# A nanobody against a YdhG-like domain

A phenylalanine in a loop of the target, a YdhG-like domain-containing protein from Cytophagales, sits among side chains from the starting nanobody's CDR1 and CDR2. All structures and binding effects here are computed predictions, and none has been measured.

Target: MKATPNQKSDHVTSLLADNLEKSLYIKAEEIRQWLLDTPGISEAVKYKIPFYDFHGPLIYFNPQKDHLIIGFTKGTRIEDPFGLLIGDQKQIRHFMLDDIVDFRETLPFYIDEAIRINKILKK

Starting nanobody: QVQLQESGGGLVQPGGSLRLSCAASGDFSSIDVVGWYRQAPGHQRELVAVKATDGTELYTESVKGRFTISRDNARKMVYLQMNSLKPEDTAVYYCNALEVLDSGGTRSRKSYWGQGTQVTVSS

Predicted structure:
């Protein structure tokens, strides 16, 4: 069942276009579209970066220099059998796009887990 | 440290089968995830299959039901059984091993690659 995509924020579009090299911008927009195709997800700019909400904070994009980091706000709760989440924070973990991680095959697993966790924590 | 060497590639007709082997040397017991990736000319390297030590597997959609990854710790081997091969499976196949590092509360990873073995599916 295909749902109407959630509304794209012009502010998020500009922020991504202004801060990412073209090849990374294309990848960011692909990931953004996956998120916005999920009913109930909304996007906004918070702390000068794109944030995604689904029953609370879900994911953010951190466009830094010449790479893109996907932040999972509850990343330490995600079971990570493939070892693709890194970082040292108490709740947040990062998925880093690089040539050894095929984000199209692996990232949906982590996004689905983040959504599941937020559904559970919603009481 | 781990070194990886693939073998078993070759020319095969559509519908045929091949079994790729990957021999590991060094400390294979430290490896948390094994995998197979492939790269066709003019394309980016893509994930084919990965397997974590807890038995969790992930396959790219186009190979599900046709390919099987396995790991033999005693022999220090990773395998990819490829059945019902199609021309679009033609690529150089790379073995990958991933070590998850958790030092001082910082989670990171180190990846090891083989040199690749050519698989060609053609009449």
């Amino acid at each position: 069942m295909k749902a109407t995509p959630n509304q794209k924020s012009d502010h998020v579009t500009s922020l991504l276009a202004d801060n990412l090299e073209k090849s990374l911008y294309i990848k960011a927009e692909e990931i953004r579209q996956w998120l916005l195709d999920t009913p109930g997800i909304s996007e906004a700019v918070k702390y000068k970066i794109p944030f995604y909400d689904f029953h609370g904070p879900l994911i953010y994009f951190n466009p830094q220099k010449d790479h893109l980091i996907i932040g999972f706000t509850k990343g330490t709760r995600i079971e990570d059998p493939f070892g693709l989440l890194i970082g040292d924070q108490k709740q947040i973990r990062h998925f880093m796009l690089d040539d050894i991680v095929d984000f199209r095959e692996t990232l949906p697993f982590y996004i689905d887990e983040a959504i599941r966790i937020n559904k559970i924590l919603k009481k | 440290q781990v070194q990886l060497q693939e073998s078993g590639g070759g020319l095969v007709q559509p519908g045929g089968s091949l079994r790729l082997s990957c021999a590991a040397s060094g400390d294979f017991s430290s490896i948390d995830v094994v995998g197979w990736y492939r790269q066709a000319p003019g394309h980016q390297r893509e994930l084919v299959a990965v397997k974590a030590t807890d038995g969790t597997e992930l396959y790219t959609e186009s190979v599900k039901g046709r390919f099987t990854i396995s790991r033999d710790n005693a022999r220090k081997m990773v395998y990819l059984q490829m059945n019902s091969l199609k021309p679009e499976d033609t690529a150089v196949y790379y073995c990958n091993a991933l070590e998850v590092l958790d030092s001082g509360g910082t989670r990171s990873r180190k990846s090891y690659w083989g040199q690749g073995t050519q698989v060609t599916v053609s009449s």

Numbering runs sequentially along each chain, without an antibody scheme. The phenylalanine is target F82, and binder V33, V50, T56 and L58 surround it. CDR3 follows the same loop as far as target D88, while the framework meets target I100, D102 and E105. Every swap is in the binder, and each candidate is compared with the template, the best design so far.

## V100I/S108E

In CDR3, V100 grazes target G83 and S108 grazes target I86. With V100I/S108E, the binder's predicted hold loosens. No reliable complex emerges, so neither swap can be singled out.

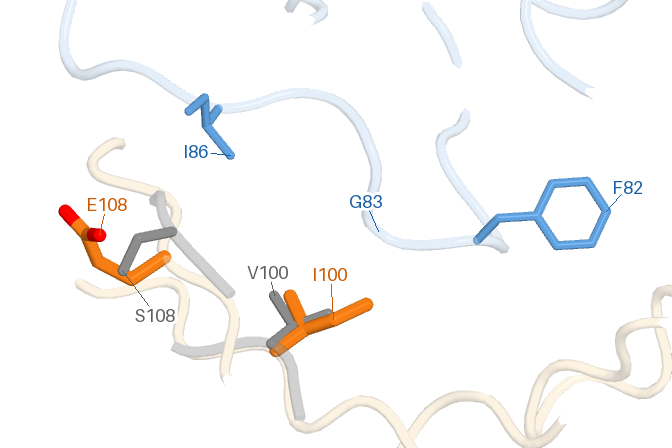
V100I/S108E laid onto the template's pose near target F82, G83 and I86, with old side chains gray, new ones orange and target residues blue. Only one of the repeated predictions is pictured each time, with dashes for its possible hydrogen bonds; the text counts only contacts that most of the models share.

## A52F

A52 in CDR2 rests against target P81. Predicted binding strength is lower than the template's. The pose is uncertain, but a phenyl ring may be too large for a space that suits a methyl group.

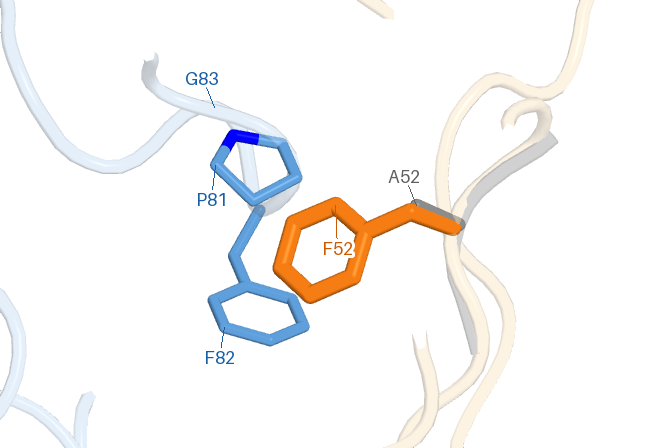
A52F overlaid on the template's pose beside target P81, F82 and G83.

## L98N/R107V

In CDR3, L98 skims target F82, G83 and L84. Binder R107 forms a salt bridge with target D80 and hydrogen-bonds to the backbone of target L85 and G87. The mutant's computed binding is diminished. Its placement is unresolved, though valine cannot form that salt bridge, which is one plausible cost.

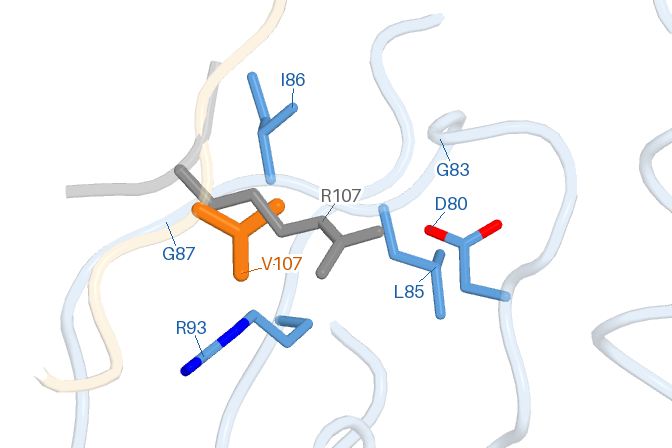
R107V among target D80, L85 and G87.

## A52P/E57R/L58E/G105V

In CDR2, A52 meets target P81, L58 meets target F82, and E57 has no lasting partner. G105 in CDR3 brushes target G87 and D88. Modelled recognition of the target is poorer. No dependable pose results, but a charge beside the phenylalanine ring may be unfavorable.

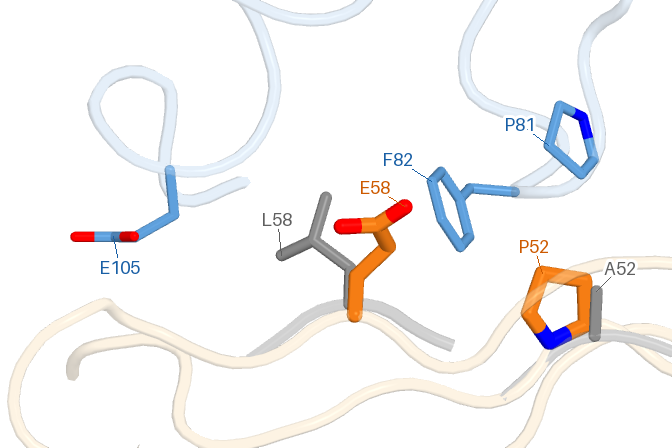
L58E and A52P on the template's pose, near target P81, F82 and E105.

## V33T/A52V/T56S/L58M

V33 in CDR1 and A52, T56 and L58 in CDR2 together cradle target P81 and F82. With these swaps, the expected hold weakens. The complex is poorly defined; perhaps individually mild changes add up to a worse fit around the rings.

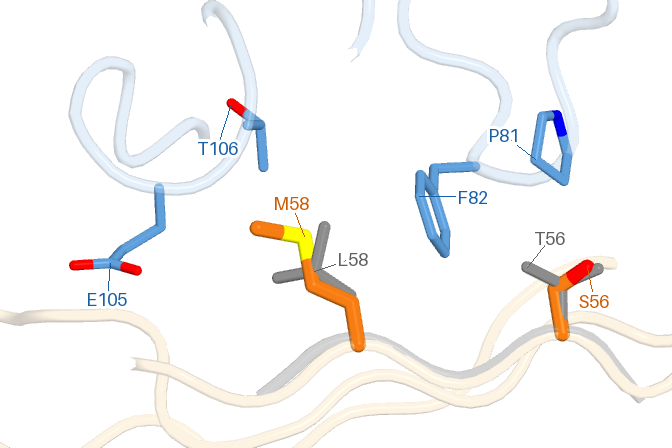
L58M and T56S on the template's pose, near target P81, F82 and T106.

## L58P/Y59D/L98D/S108K

L58 leans on target F82. The other contacts are faint: binder Y59 with target E105, binder L98 with target F82 through L84, and binder S108 with target I86. Predicted binding falls below the template's. Without a trustworthy pose the cause stays open, although proline could distort the CDR2 backbone.

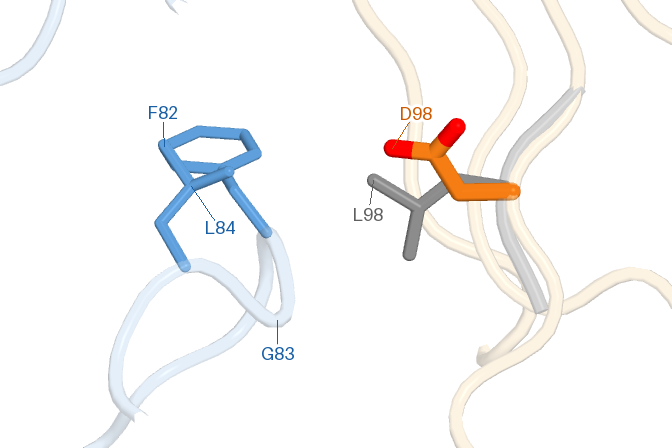
L98D on the template's pose, beside target F82, G83 and L84.

## D54I/G105L

D54 in CDR2 just reaches target P81, as G105 does target G87 and D88. Computed binding is reduced in this mutant. The nanobody finds no assured position, and such light original contacts do not explain the loss.

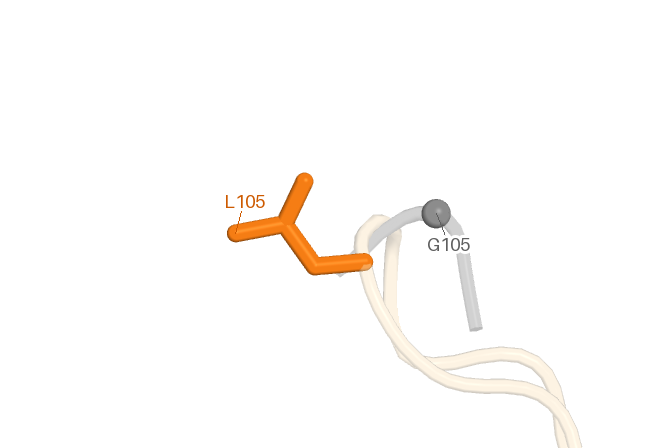
G105L laid onto the template's pose, with no target residue close enough to draw.

## V33L/A52I/L98P/R107T

V33 and A52 contact target F82 and P81, respectively. L98 skims the same loop, and R107 pairs with target D80. Predicted recognition is worse. The geometry is unsettled, so crowding, proline strain and the missing salt bridge all remain possible causes.

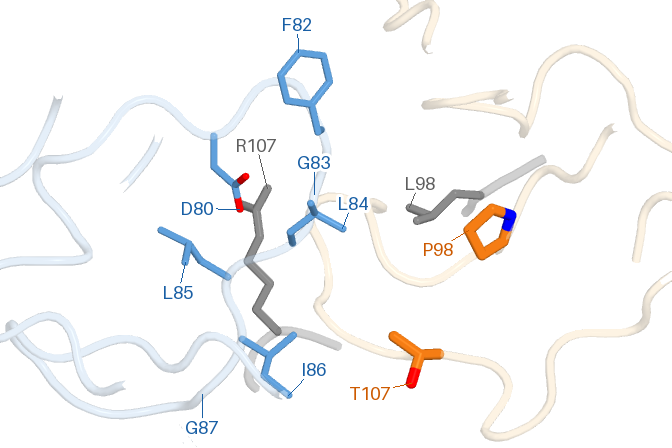
R107T and L98P on the template's pose, along the target loop from D80 to G87.

## D54S/S111N

D54 lightly touches target P81, while S111 in CDR3 has no stable contact. With D54S/S111N, the modelled hold slackens. No convincing complex is available to show why.

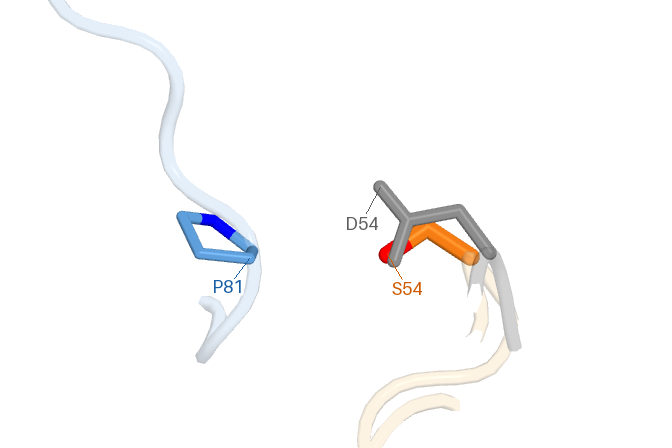
D54S beside target P81.

## L58F/S108H

L58 lies against target F82, and S108 grazes target I86. Binding is predicted to be weaker than the template's. The pose is doubtful, but the space beside target F82 may suit leucine better than a rigid ring.

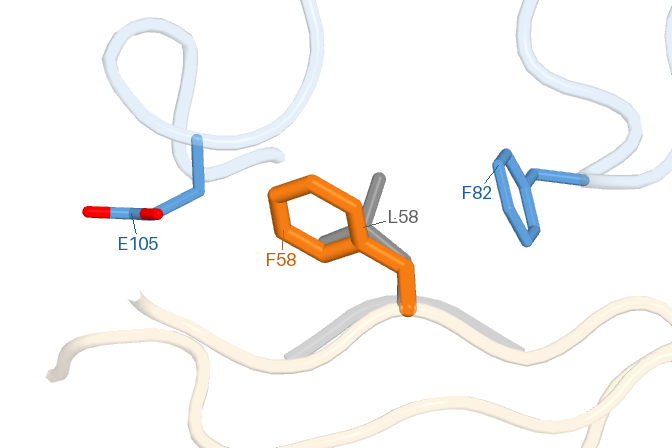
L58F on the template's pose, near target F82 and E105.

## G105N

The template is still the starting nanobody, whose G105 only brushes target G87 and D88. This mutant's predicted binding is greatly enhanced, and it becomes the template.

The backbone of binder N105 hydrogen-bonds to target R93. Because that bond uses the main chain, asparagine may act by favoring a useful CDR3 shape over the many that glycine allows. Valine and leucine here appeared only alongside other swaps, in weaker candidates, so nothing shows that just any side chain would do.

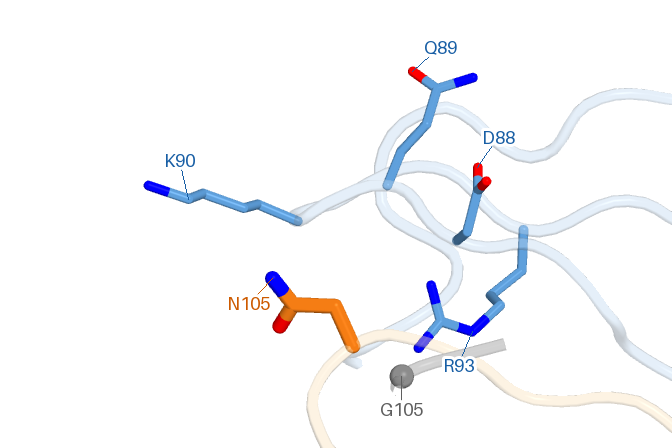
G105N near target D88, Q89, K90 and R93.

## L98R/S108T

In the new template, L98 rests on target G83 and S108 grazes target I86. Modelled recognition is about the same, so the template stays.

Binder R98 hydrogen-bonds to the backbone of target F82 and forms a salt bridge with target D102, while binder T108 remains peripheral. Framework Y37 and L47 gain contact with target D102, but framework Q44 and R45 lose bonds to the backbone of target D99 and I100. These gains and losses may cancel.

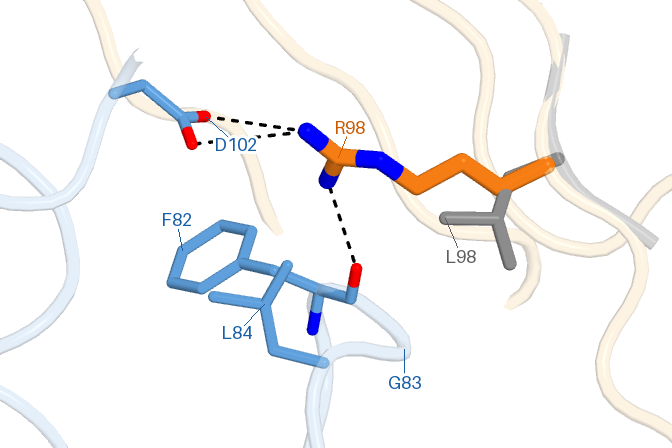
L98R with target F82, G83, L84 and D102.

## L98R/R109N

L98 again starts against target G83. R109, also in CDR3, hydrogen-bonds to the backbone of target L84 and lies against target L84 and I86. With L98R/R109N, the predicted hold tightens, and both swaps join the template.

Binder R98 bonds to the backbone of target F82 and covers target G83 and L84, while binder N109 bonds to the backbone of target G83. Elsewhere, binder L58 and W113 gain contacts as Y37 and Q44 lose some. Since L98R brought no clear gain alongside S108T, it may work better once the nearby positive charge of R109 is gone, though R109N could also help by itself.

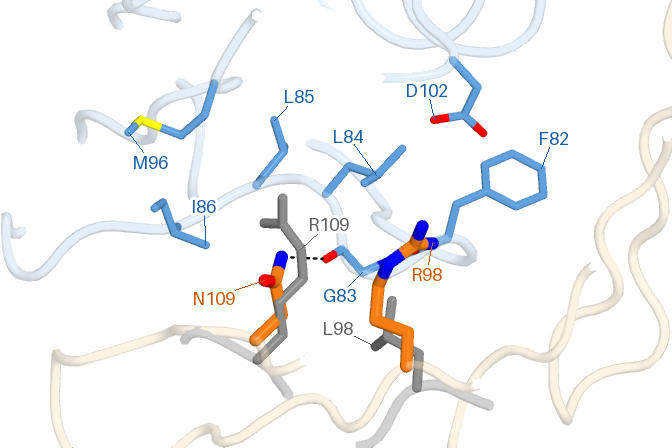
R109N and L98R along target F82, G83, L84 and I86.

## D32N/E99K/N105G/R109 restored by N109R

D32 in CDR1 and E99 in CDR3 have no persistent target contacts. N105 bonds to target R93, and N109 to target G83. Computed binding strength is lower than the template's, so these swaps are dropped.

Binder G105 loses the bond to target R93, binder R109 returns to the backbone of target L84, and framework Q44 loses its bond to target K27. Undoing earlier swaps probably contributes, but the charge changes at binder positions 32 and 99 may matter too.

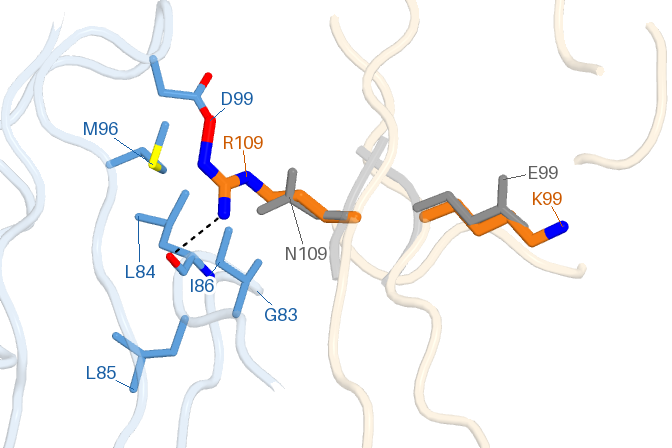
N109R and E99K, with target G83, L84 and I86.

## D54S/T56D/T106S/S111D

In CDR2, D54 grazes target P81 and T56 meets target F82. In CDR3, T106 rests on target D88 and S111 has no regular partner. Predicted recognition is better, and all these swaps are kept.

Binder D56 touches both target P81 and F82, while the other swapped positions keep their roles. Framework Y37 regains target V101, and framework Q44 regains target D99 and D102, although binder L58 and W113 give up some packing. The interface may have settled into a better fit, but no single swap can take the credit; D54S also appeared in a weaker candidate.

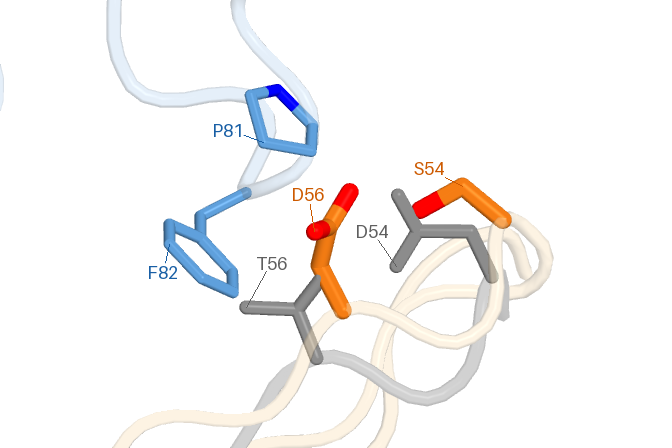
T56D and D54S beside target P81 and F82.

## The final design

The best design carries D54S/T56D/L98R/G105N/T106S/R109N/S111D. It is predicted to bind far better than the start, with a confidently modelled interface.

Final nanobody: QVQLQESGGGLVQPGGSLRLSCAASGDFSSIDVVGWYRQAPGHQRELVAVKATSGDELYTESVKGRFTISRDNARKMVYLQMNSLKPEDTAVYYCNAREVLDSGNSRSNKDYWGQGTQVTVSS

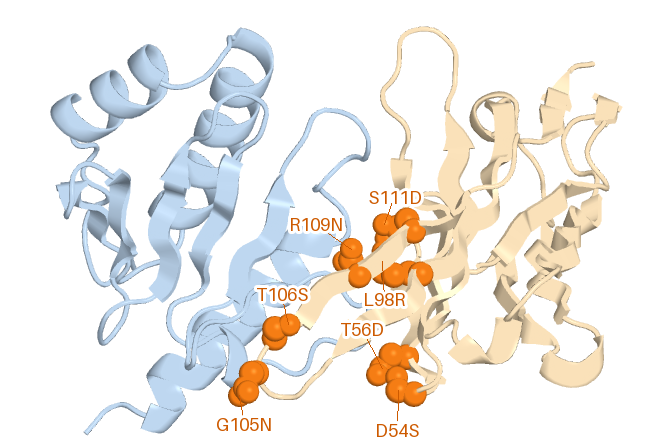
The whole final complex, with the target pale blue, the binder pale orange and side chains that differ from the start as orange spheres.

## What this target wants

The predictions favor a snug, mostly nonpolar cradle for target P81 and F82: binder V33, V50, a small A52 and L58, with aspartate accepted at position 56. Every candidate that altered position 52 or 58 fared worse, so added bulk, charge or proline there is best avoided, although only A52F was tried alone.

Along the target loop, they favor polar CDR3 side chains that bond to exposed backbone: R98 together with N109, and R107, which also pairs with target D80 and is worth keeping. Asparagine at binder position 105, whose backbone reaches target R93, has the clearest individual support, and neighboring S106 maintains contact with target D88.

The framework completes the predicted interface. Aromatic Y37 and W113 cover target V101, Q44 and R45 hydrogen-bond to the target's K27, D99 and D102 patch, and L47 and T60 meet target E105. These positions were never swapped, so their ideal side chains remain unknown.